How single mutations change a designed minibinder against a DUF222 domain-containing protein

Target, a DUF222 domain-containing protein from unclassified Arthrobacter (possibly one domain of it): MTIDNDDANLPAQLDSHGVDDSAEVSRSWDHIGAIIVDAALQRRQNYHATVRPRVVALIEAWPDAATTSGFRRHLDTGTLSDVIDWPSPGRLAQVEDMTRVFESQGIETVAELRGALGDHASRAVLREALGAVRHVSPKTLDYIDTLSGVSTGGAVEE
Starting binder, a minibinder of 83 residues: SGVLRRLYKRVEKLYDEFLNPDADFDFDEFVDFYYELREAMKSQSKEIRKEFKKLVRKMVEKKINLENVLYYFLKFLKKYKNQ

The binder is a bundle of four helices, and it meets the target on three neighbouring patches. The first is the target's N-terminal stretch, where L10, P11 and L14 offer a greasy surface among acidic residues such as D7 and D15. Helices 2, 3 and 4 of the binder cover it. The second is the run from W86 to R91, faced mainly by helix 4 and partly by helix 1. The third joins R43 and R44 to H135 and S137, and the end of helix 1 and the loop after it sit there.

The structures here are computed models, and every verdict comes from predicted interfaces, not from measured affinities. Each step tests one or more mutations on the template, meaning the best design so far. A mutation stays in the template only if the prediction improves.

Q: Does L19E, on helix 1 of the binder, hurt the predicted binding?
A: No, predicted binding is essentially unchanged, and the template stays as it is. In the template, L19 packs on the target's G90, and its backbone hydrogen-bonds to H135. E19 still packs on G90 and adds a salt bridge with the target's R134. The new charge pairing probably makes up for the lost greasy side chain.

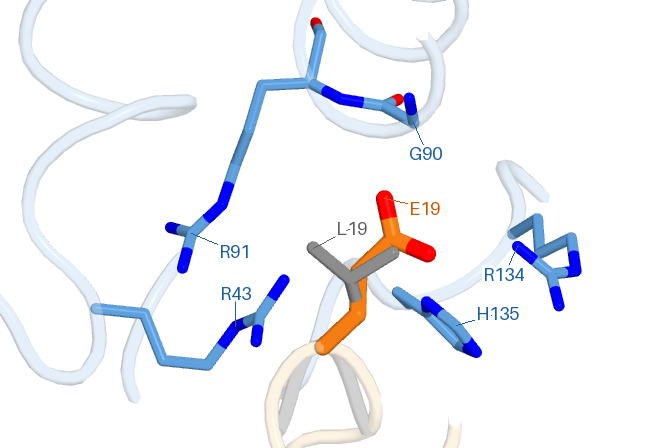
L19E in close-up, with the old side chain in gray, the new one in orange and target residues R43, G90, R91, R134 and H135 in blue. Throughout, dashed lines are the polar contacts of just the one model drawn; the text follows the consensus of the predictions, so the two can differ.

Q: Is the F18Y variant, changed on helix 1, predicted to be a stronger binder than the template?
A: No, it is predicted to be equivalent, so F18 stays. F18 packs on the target's R44 and hydrogen-bonds to it through its backbone. Y18 keeps both contacts, and its side chain adds a hydrogen bond to the backbone of R44. The neighbouring E17 loses its own backbone bond to R44, which may cancel the gain.

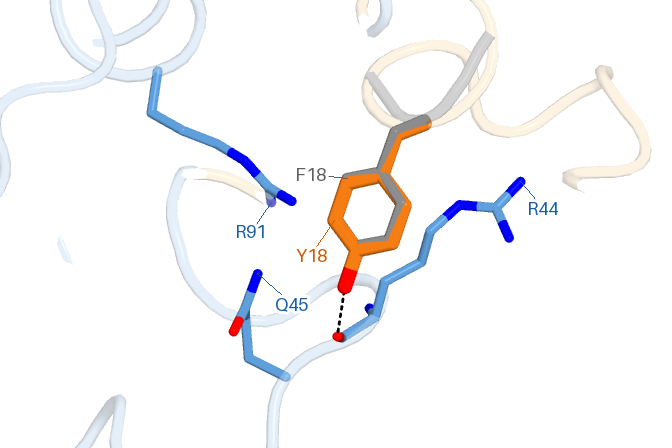
F18Y in close-up, with target residues R44, Q45 and R91.

Q: How is the predicted favourability of binding affected by P21G, in the loop after helix 1?
A: It goes down, and the template keeps P21. The proline packs on the target's R43, H135 and S137, while G21 only grazes R43, R44 and H135. Glycine has no side chain to fill that space, which is the likely reason for the loss.

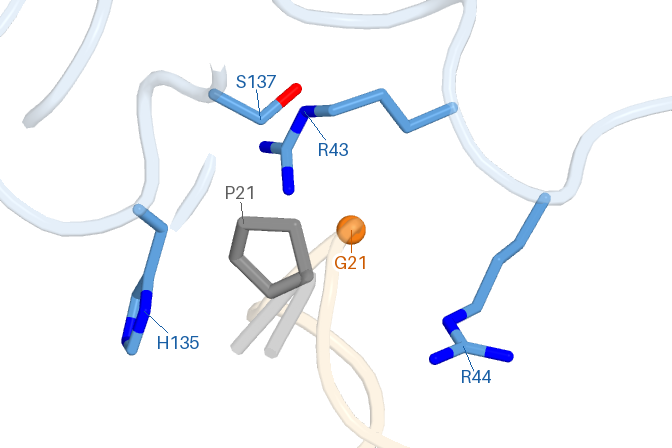
P21G in close-up, with target residues R43, R44, H135 and S137.

Q: Does V60Q, on helix 3, hurt the predicted binding?
A: No, the prediction barely moves, and V60 stays. V60 packs on the target's L10. Q60 gives that up, packs on Q13 instead, and hydrogen-bonds to Q13 and to the backbone of D6. Polar contacts seem to replace a greasy one at about equal value.

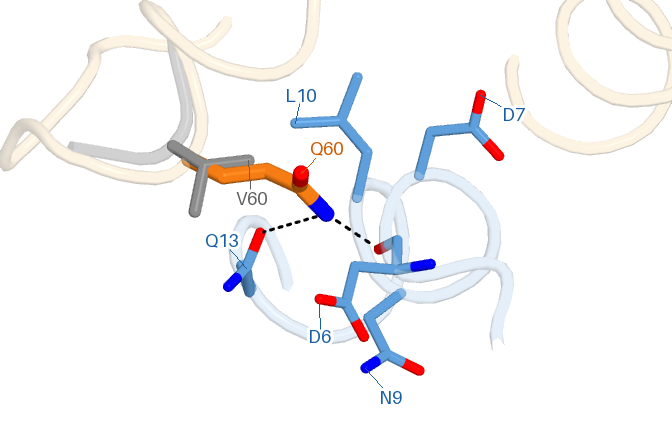
V60Q in close-up, with target residues D6, D7, N9, L10 and Q13.

Q: Is the E67Q variant, changed on helix 4, predicted to be a stronger binder than the template?
A: No, it is predicted to be far weaker, and E67 stays. E67 forms a salt bridge with the target's R91, hydrogen-bonds to Q45 and S88, and packs on W86. With Q67, the model no longer settles on a reliable way of docking. Glutamine is close to glutamate in size but carries no charge, so the lost pairing with R91 is the likely cause.

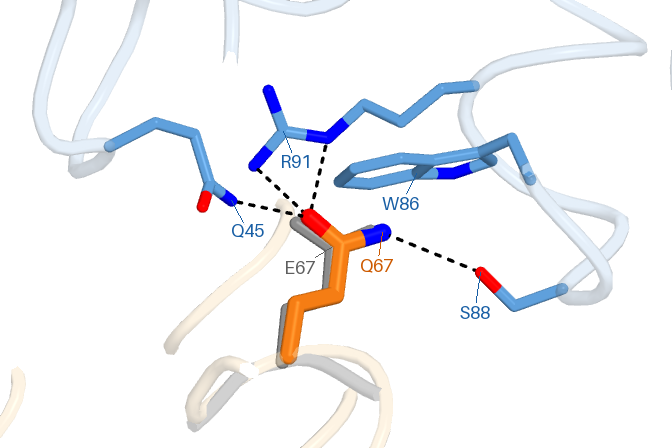
E67Q in close-up, with target residues Q45, W86, S88 and R91.

Q: How is the predicted favourability of binding affected by Y34Q, on helix 2?
A: It goes down, and Y34 stays. The tyrosine packs on the target's D7, L10 and P11, and its side chain hydrogen-bonds to the backbone of D7. Q34 has only faint contact with D4 and D7, and the whole binder shifts on the target. Glutamine lacks the broad aromatic ring that covers this greasy patch, which probably explains the drop.

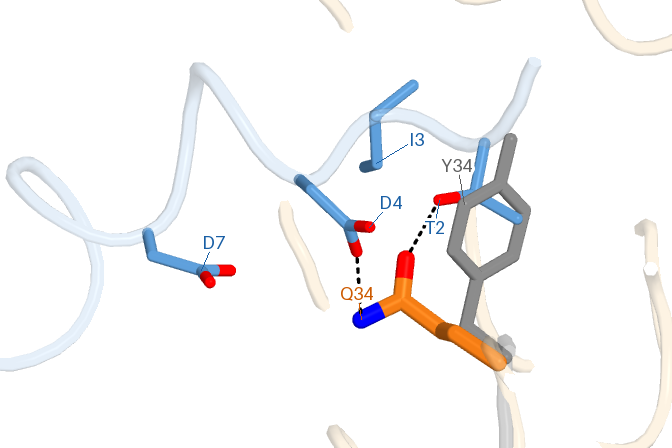
Y34Q in close-up, the old binder laid onto the new pose, with target residues T2, I3, D4 and D7.

Q: Does L19I/F25D, one mutation on helix 1 and one in the loop after it, hurt the predicted binding?
A: Yes, it is predicted to hurt, and neither mutation is kept. I19 trades packing on the target's G90 for packing on H135 and loses the backbone bond to H135. Residue 25 only brushes R44, whether it is F or D. The two mutations arrive together, so the loss can't be assigned to either.

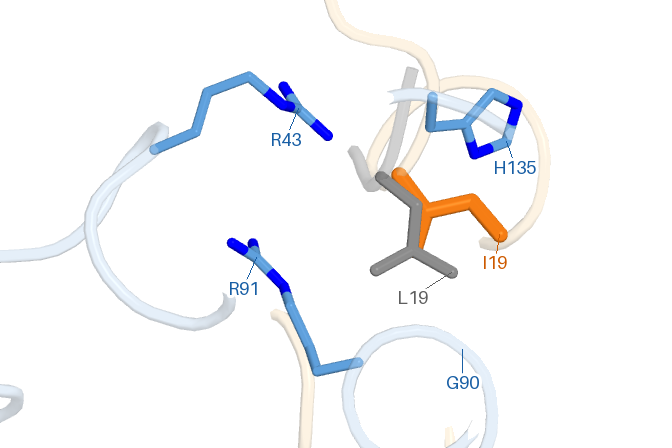
L19I in close-up, with target residues R43, G90, R91 and H135.

Q: Is the P21Q variant, changed in the loop after helix 1, predicted to be a stronger binder than the template?
A: No, it is predicted to be weaker, and P21 stays. Q21 gains hydrogen bonds to the target's S137 and T140 and still packs on R43, but it no longer packs on H135 or S137. As with P21G, the backbone bonds of E17 to R44 and L19 to H135 disappear. A compact, nonpolar proline seems to suit this spot better than a long polar chain, even one with more hydrogen bonds.

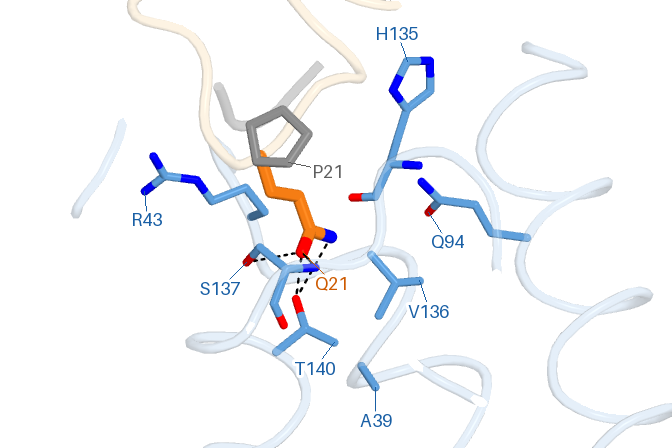
P21Q in close-up, with target residues A39, R43, Q94, H135, V136, S137 and T140.

Q: How is the predicted favourability of binding affected by R49M/E67Q, on helices 3 and 4?
A: It goes down by a large margin, and the template is unchanged. R49 packs on the target's M1, and E67 holds R91, but the model finds no dependable placement for this variant. E67Q alone already causes a collapse of this kind, so the step says little about R49M.

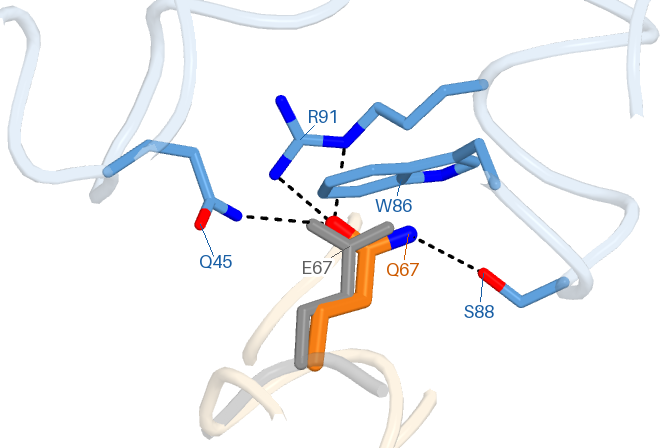
E67Q, from the R49M/E67Q variant, in close-up with target residues Q45, W86, S88 and R91.

Q: Does N20H, in the loop after helix 1, hurt the predicted binding?
A: No, predicted binding is about the same, and N20 stays. N20 packs on the target's H135. H20 loses that contact but hydrogen-bonds to R44 through its backbone, while E17 gives up its own backbone bond to R44. L19 also loses its contacts with G90 and H135, so the contacts alone don't explain why the prediction holds steady.

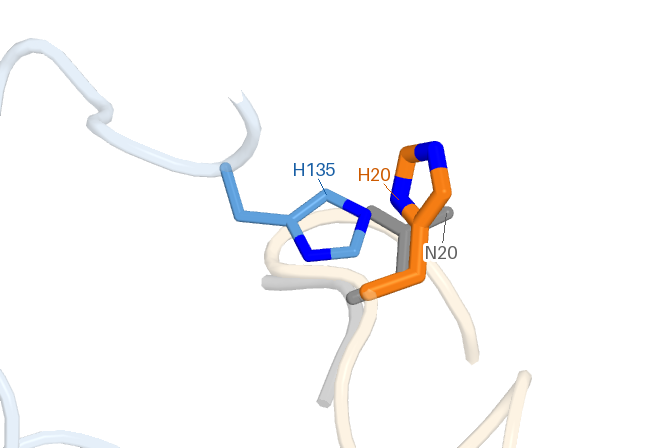
N20H in close-up, with target residue H135.

Q: Is the Y35W/F52W variant, changed on helices 2 and 3, predicted to be a stronger binder than the template?
A: No, the two are predicted to be equivalent, and both original residues stay. Y35 packs on the target's P11, and its side chain hydrogen-bonds to the backbone of A8. W35 packs on both A8 and P11 but loses that bond. F52 packs on I3, while W52 just skims D7. One aromatic residue replaces another at each position, which may be why so little changes overall.

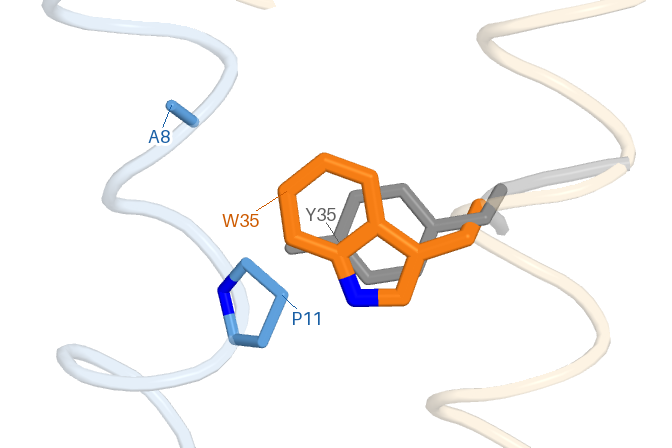
Y35W in close-up, with target residues A8 and P11.

Q: How is the predicted favourability of binding affected by E67K, on helix 4?
A: It goes down sharply, and E67 stays. Again the model can't place the binder with any confidence. Lysine puts a positive charge where E67 pairs with the target's positive R91, so repulsion probably replaces attraction. Together with E67Q, this suggests that the negative charge itself matters here.

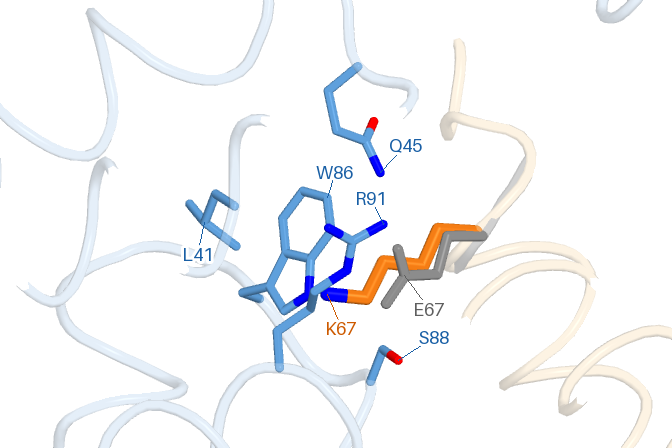
E67K in close-up, the variant laid onto the earlier design's pose, with target residues L41, Q45, W86, S88 and R91.

Q: Does N20V/V56L, one mutation in the loop after helix 1 and one on helix 3, hurt the predicted binding?
A: Yes, the binder is predicted to bind less well, and neither mutation is kept. V20 no longer packs on the target's H135, though its backbone now bonds to R44. L56 packs on D7 just as V56 does. Nearby, L19 loses its packing on G90, and M59 loses its backbone bond to Q13. The step doesn't separate the two mutations, so the cause stays open.

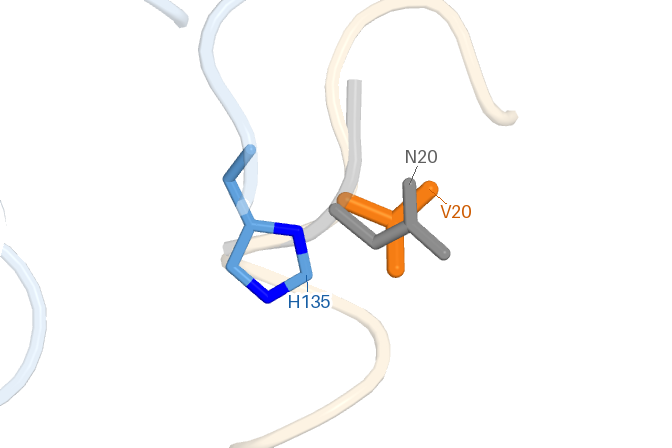
N20V in close-up, with target residue H135.

Q: Is the Y72L variant, changed on helix 4, predicted to be a stronger binder than the template?
A: Yes, it is predicted to be stronger, and Y72L joins the template. Y72 packs on the target's P87, whereas L72 has no lasting contact with the target. Elsewhere, V60 gains a backbone hydrogen bond to Q13. The contacts don't clearly explain the improvement.

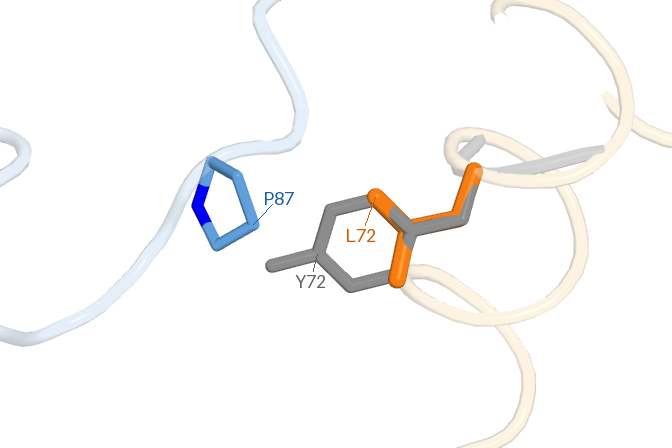
Y72L in close-up, with target residue P87.

Q: How is the predicted favourability of binding affected by V56Y/Y71W, on helices 3 and 4?
A: It goes up, and both mutations join Y72L in the template. V56 packs on the target's D7, while Y56 packs on D6 and L10. W71 packs on P87, S88 and P89, just as Y71 does. Larger aromatic surface may help at both places, even though Y34 and Y35 lose side-chain hydrogen bonds to the target's backbone. The two mutations share the credit, since neither is tested alone.

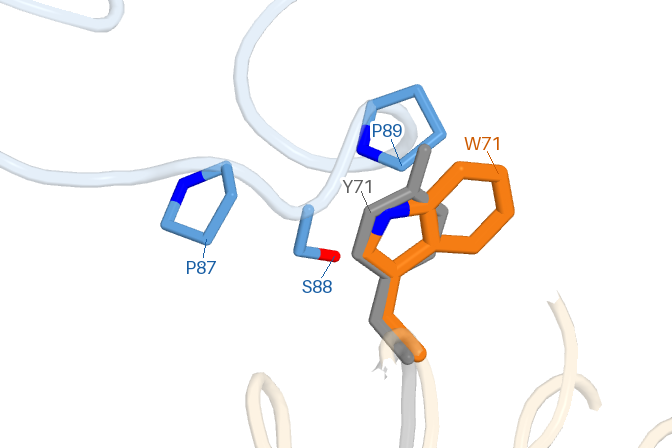
Y71W in close-up, with target residues P87, S88 and P89.

Q: Does L19E, tried again on helix 1 of the new template, hurt the predicted binding?
A: Yes, it is now predicted to hurt badly, and L19 stays. In this template L19 packs on the target's G90 and R91. E19 packs on H135 instead and forms no salt bridge with R134. In the earlier test E19 kept its packing on G90, so losing that contact may matter, but it hardly accounts for so large a drop.

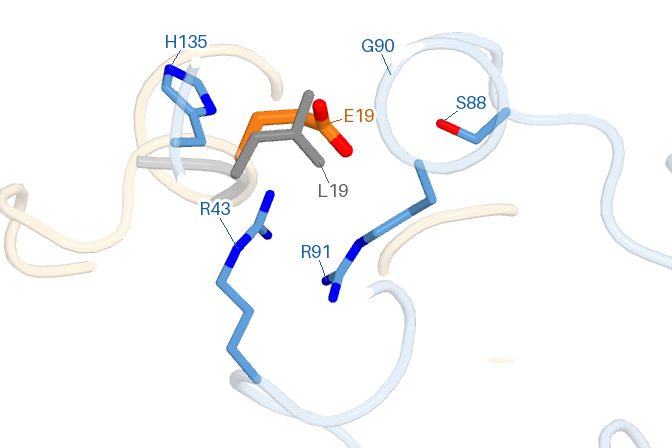
L19E on the new template in close-up, with target residues R43, S88, G90, R91 and H135.

Q: Is the L19E/F52Y variant, changed on helices 1 and 3, predicted to be a stronger binder than the template?
A: No, it is predicted to be weaker, and neither mutation is kept. E19 now forms the salt bridge with the target's R134, and its side chain hydrogen-bonds to the backbone of G90, yet the packing on G90 and R91 is gone. Residue 52 makes no lasting contact as F or as Y. New polar contacts apparently don't repay the lost packing, though the paired mutations leave some doubt.

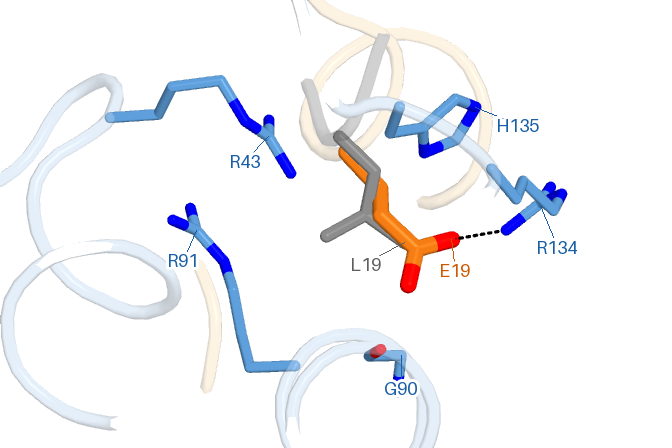
L19E, from the L19E/F52Y variant, in close-up with target residues R43, G90, R91, R134 and H135.

Q: How is the predicted favourability of binding affected by N65P, in the loop before helix 4?
A: It goes up, and N65P joins the template. N65 packs on the target's W86, while P65 packs on both W86 and T50. N68 loses its side-chain hydrogen bond to the backbone of S88. Proline's nonpolar ring probably suits the aromatic face of W86 better than a polar asparagine does.

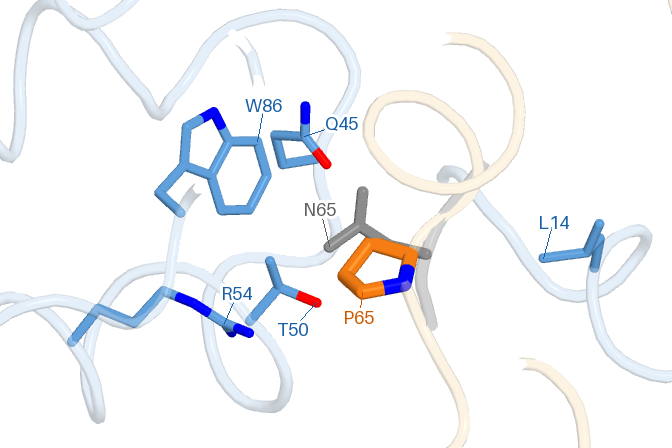
N65P in close-up, with target residues L14, Q45, T50, R54 and W86.

The best design overall carries V56Y, N65P, Y71W and Y72L, and it is predicted to bind far better than the starting binder.

Final binder: SGVLRRLYKRVEKLYDEFLNPDADFDFDEFVDFYYELREAMKSQSKEIRKEFKKLYRKMVEKKIPLENVLWLFLKFLKKYKNQ

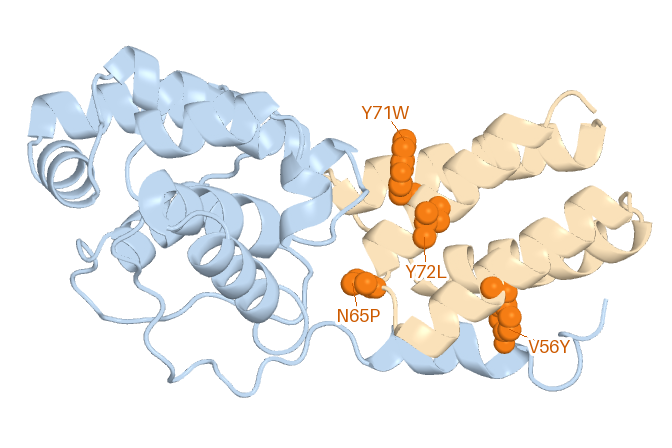
The whole final complex, with the target in pale blue, the binder in pale orange and the side chains that differ from the start as orange spheres.

What does this target want from a binder? Above all, the predictions favor a negative charge at position 67, facing the target's R91. Glutamate works there, while neutral glutamine and positive lysine both cost the model its confident docking. In the loop at position 21, they favor proline against R43, H135 and S137, since both glycine and glutamine do worse. Position 65 also favors proline, beside W86 and T50.

Over the greasy patch of L10 and P11, position 34 wants a broad aromatic side chain, and glutamine is a poor substitute. Tyrosine at 56 and tryptophan at 71 look favorable as a pair, with their separate shares unknown. Leucine is preferred to tyrosine at 72, for reasons the contacts don't show.

Position 19 depends on its surroundings. Glutamate is tolerated in the starting binder but costly in the improved one, so leucine is the safer choice. Positions 18 and 60 accept the polar changes tried, and 20 accepts histidine, all without clear gain. The main things to avoid are removing the charge that meets R91, stripping away side chains that fill space, and assuming that extra hydrogen bonds will repay lost packing.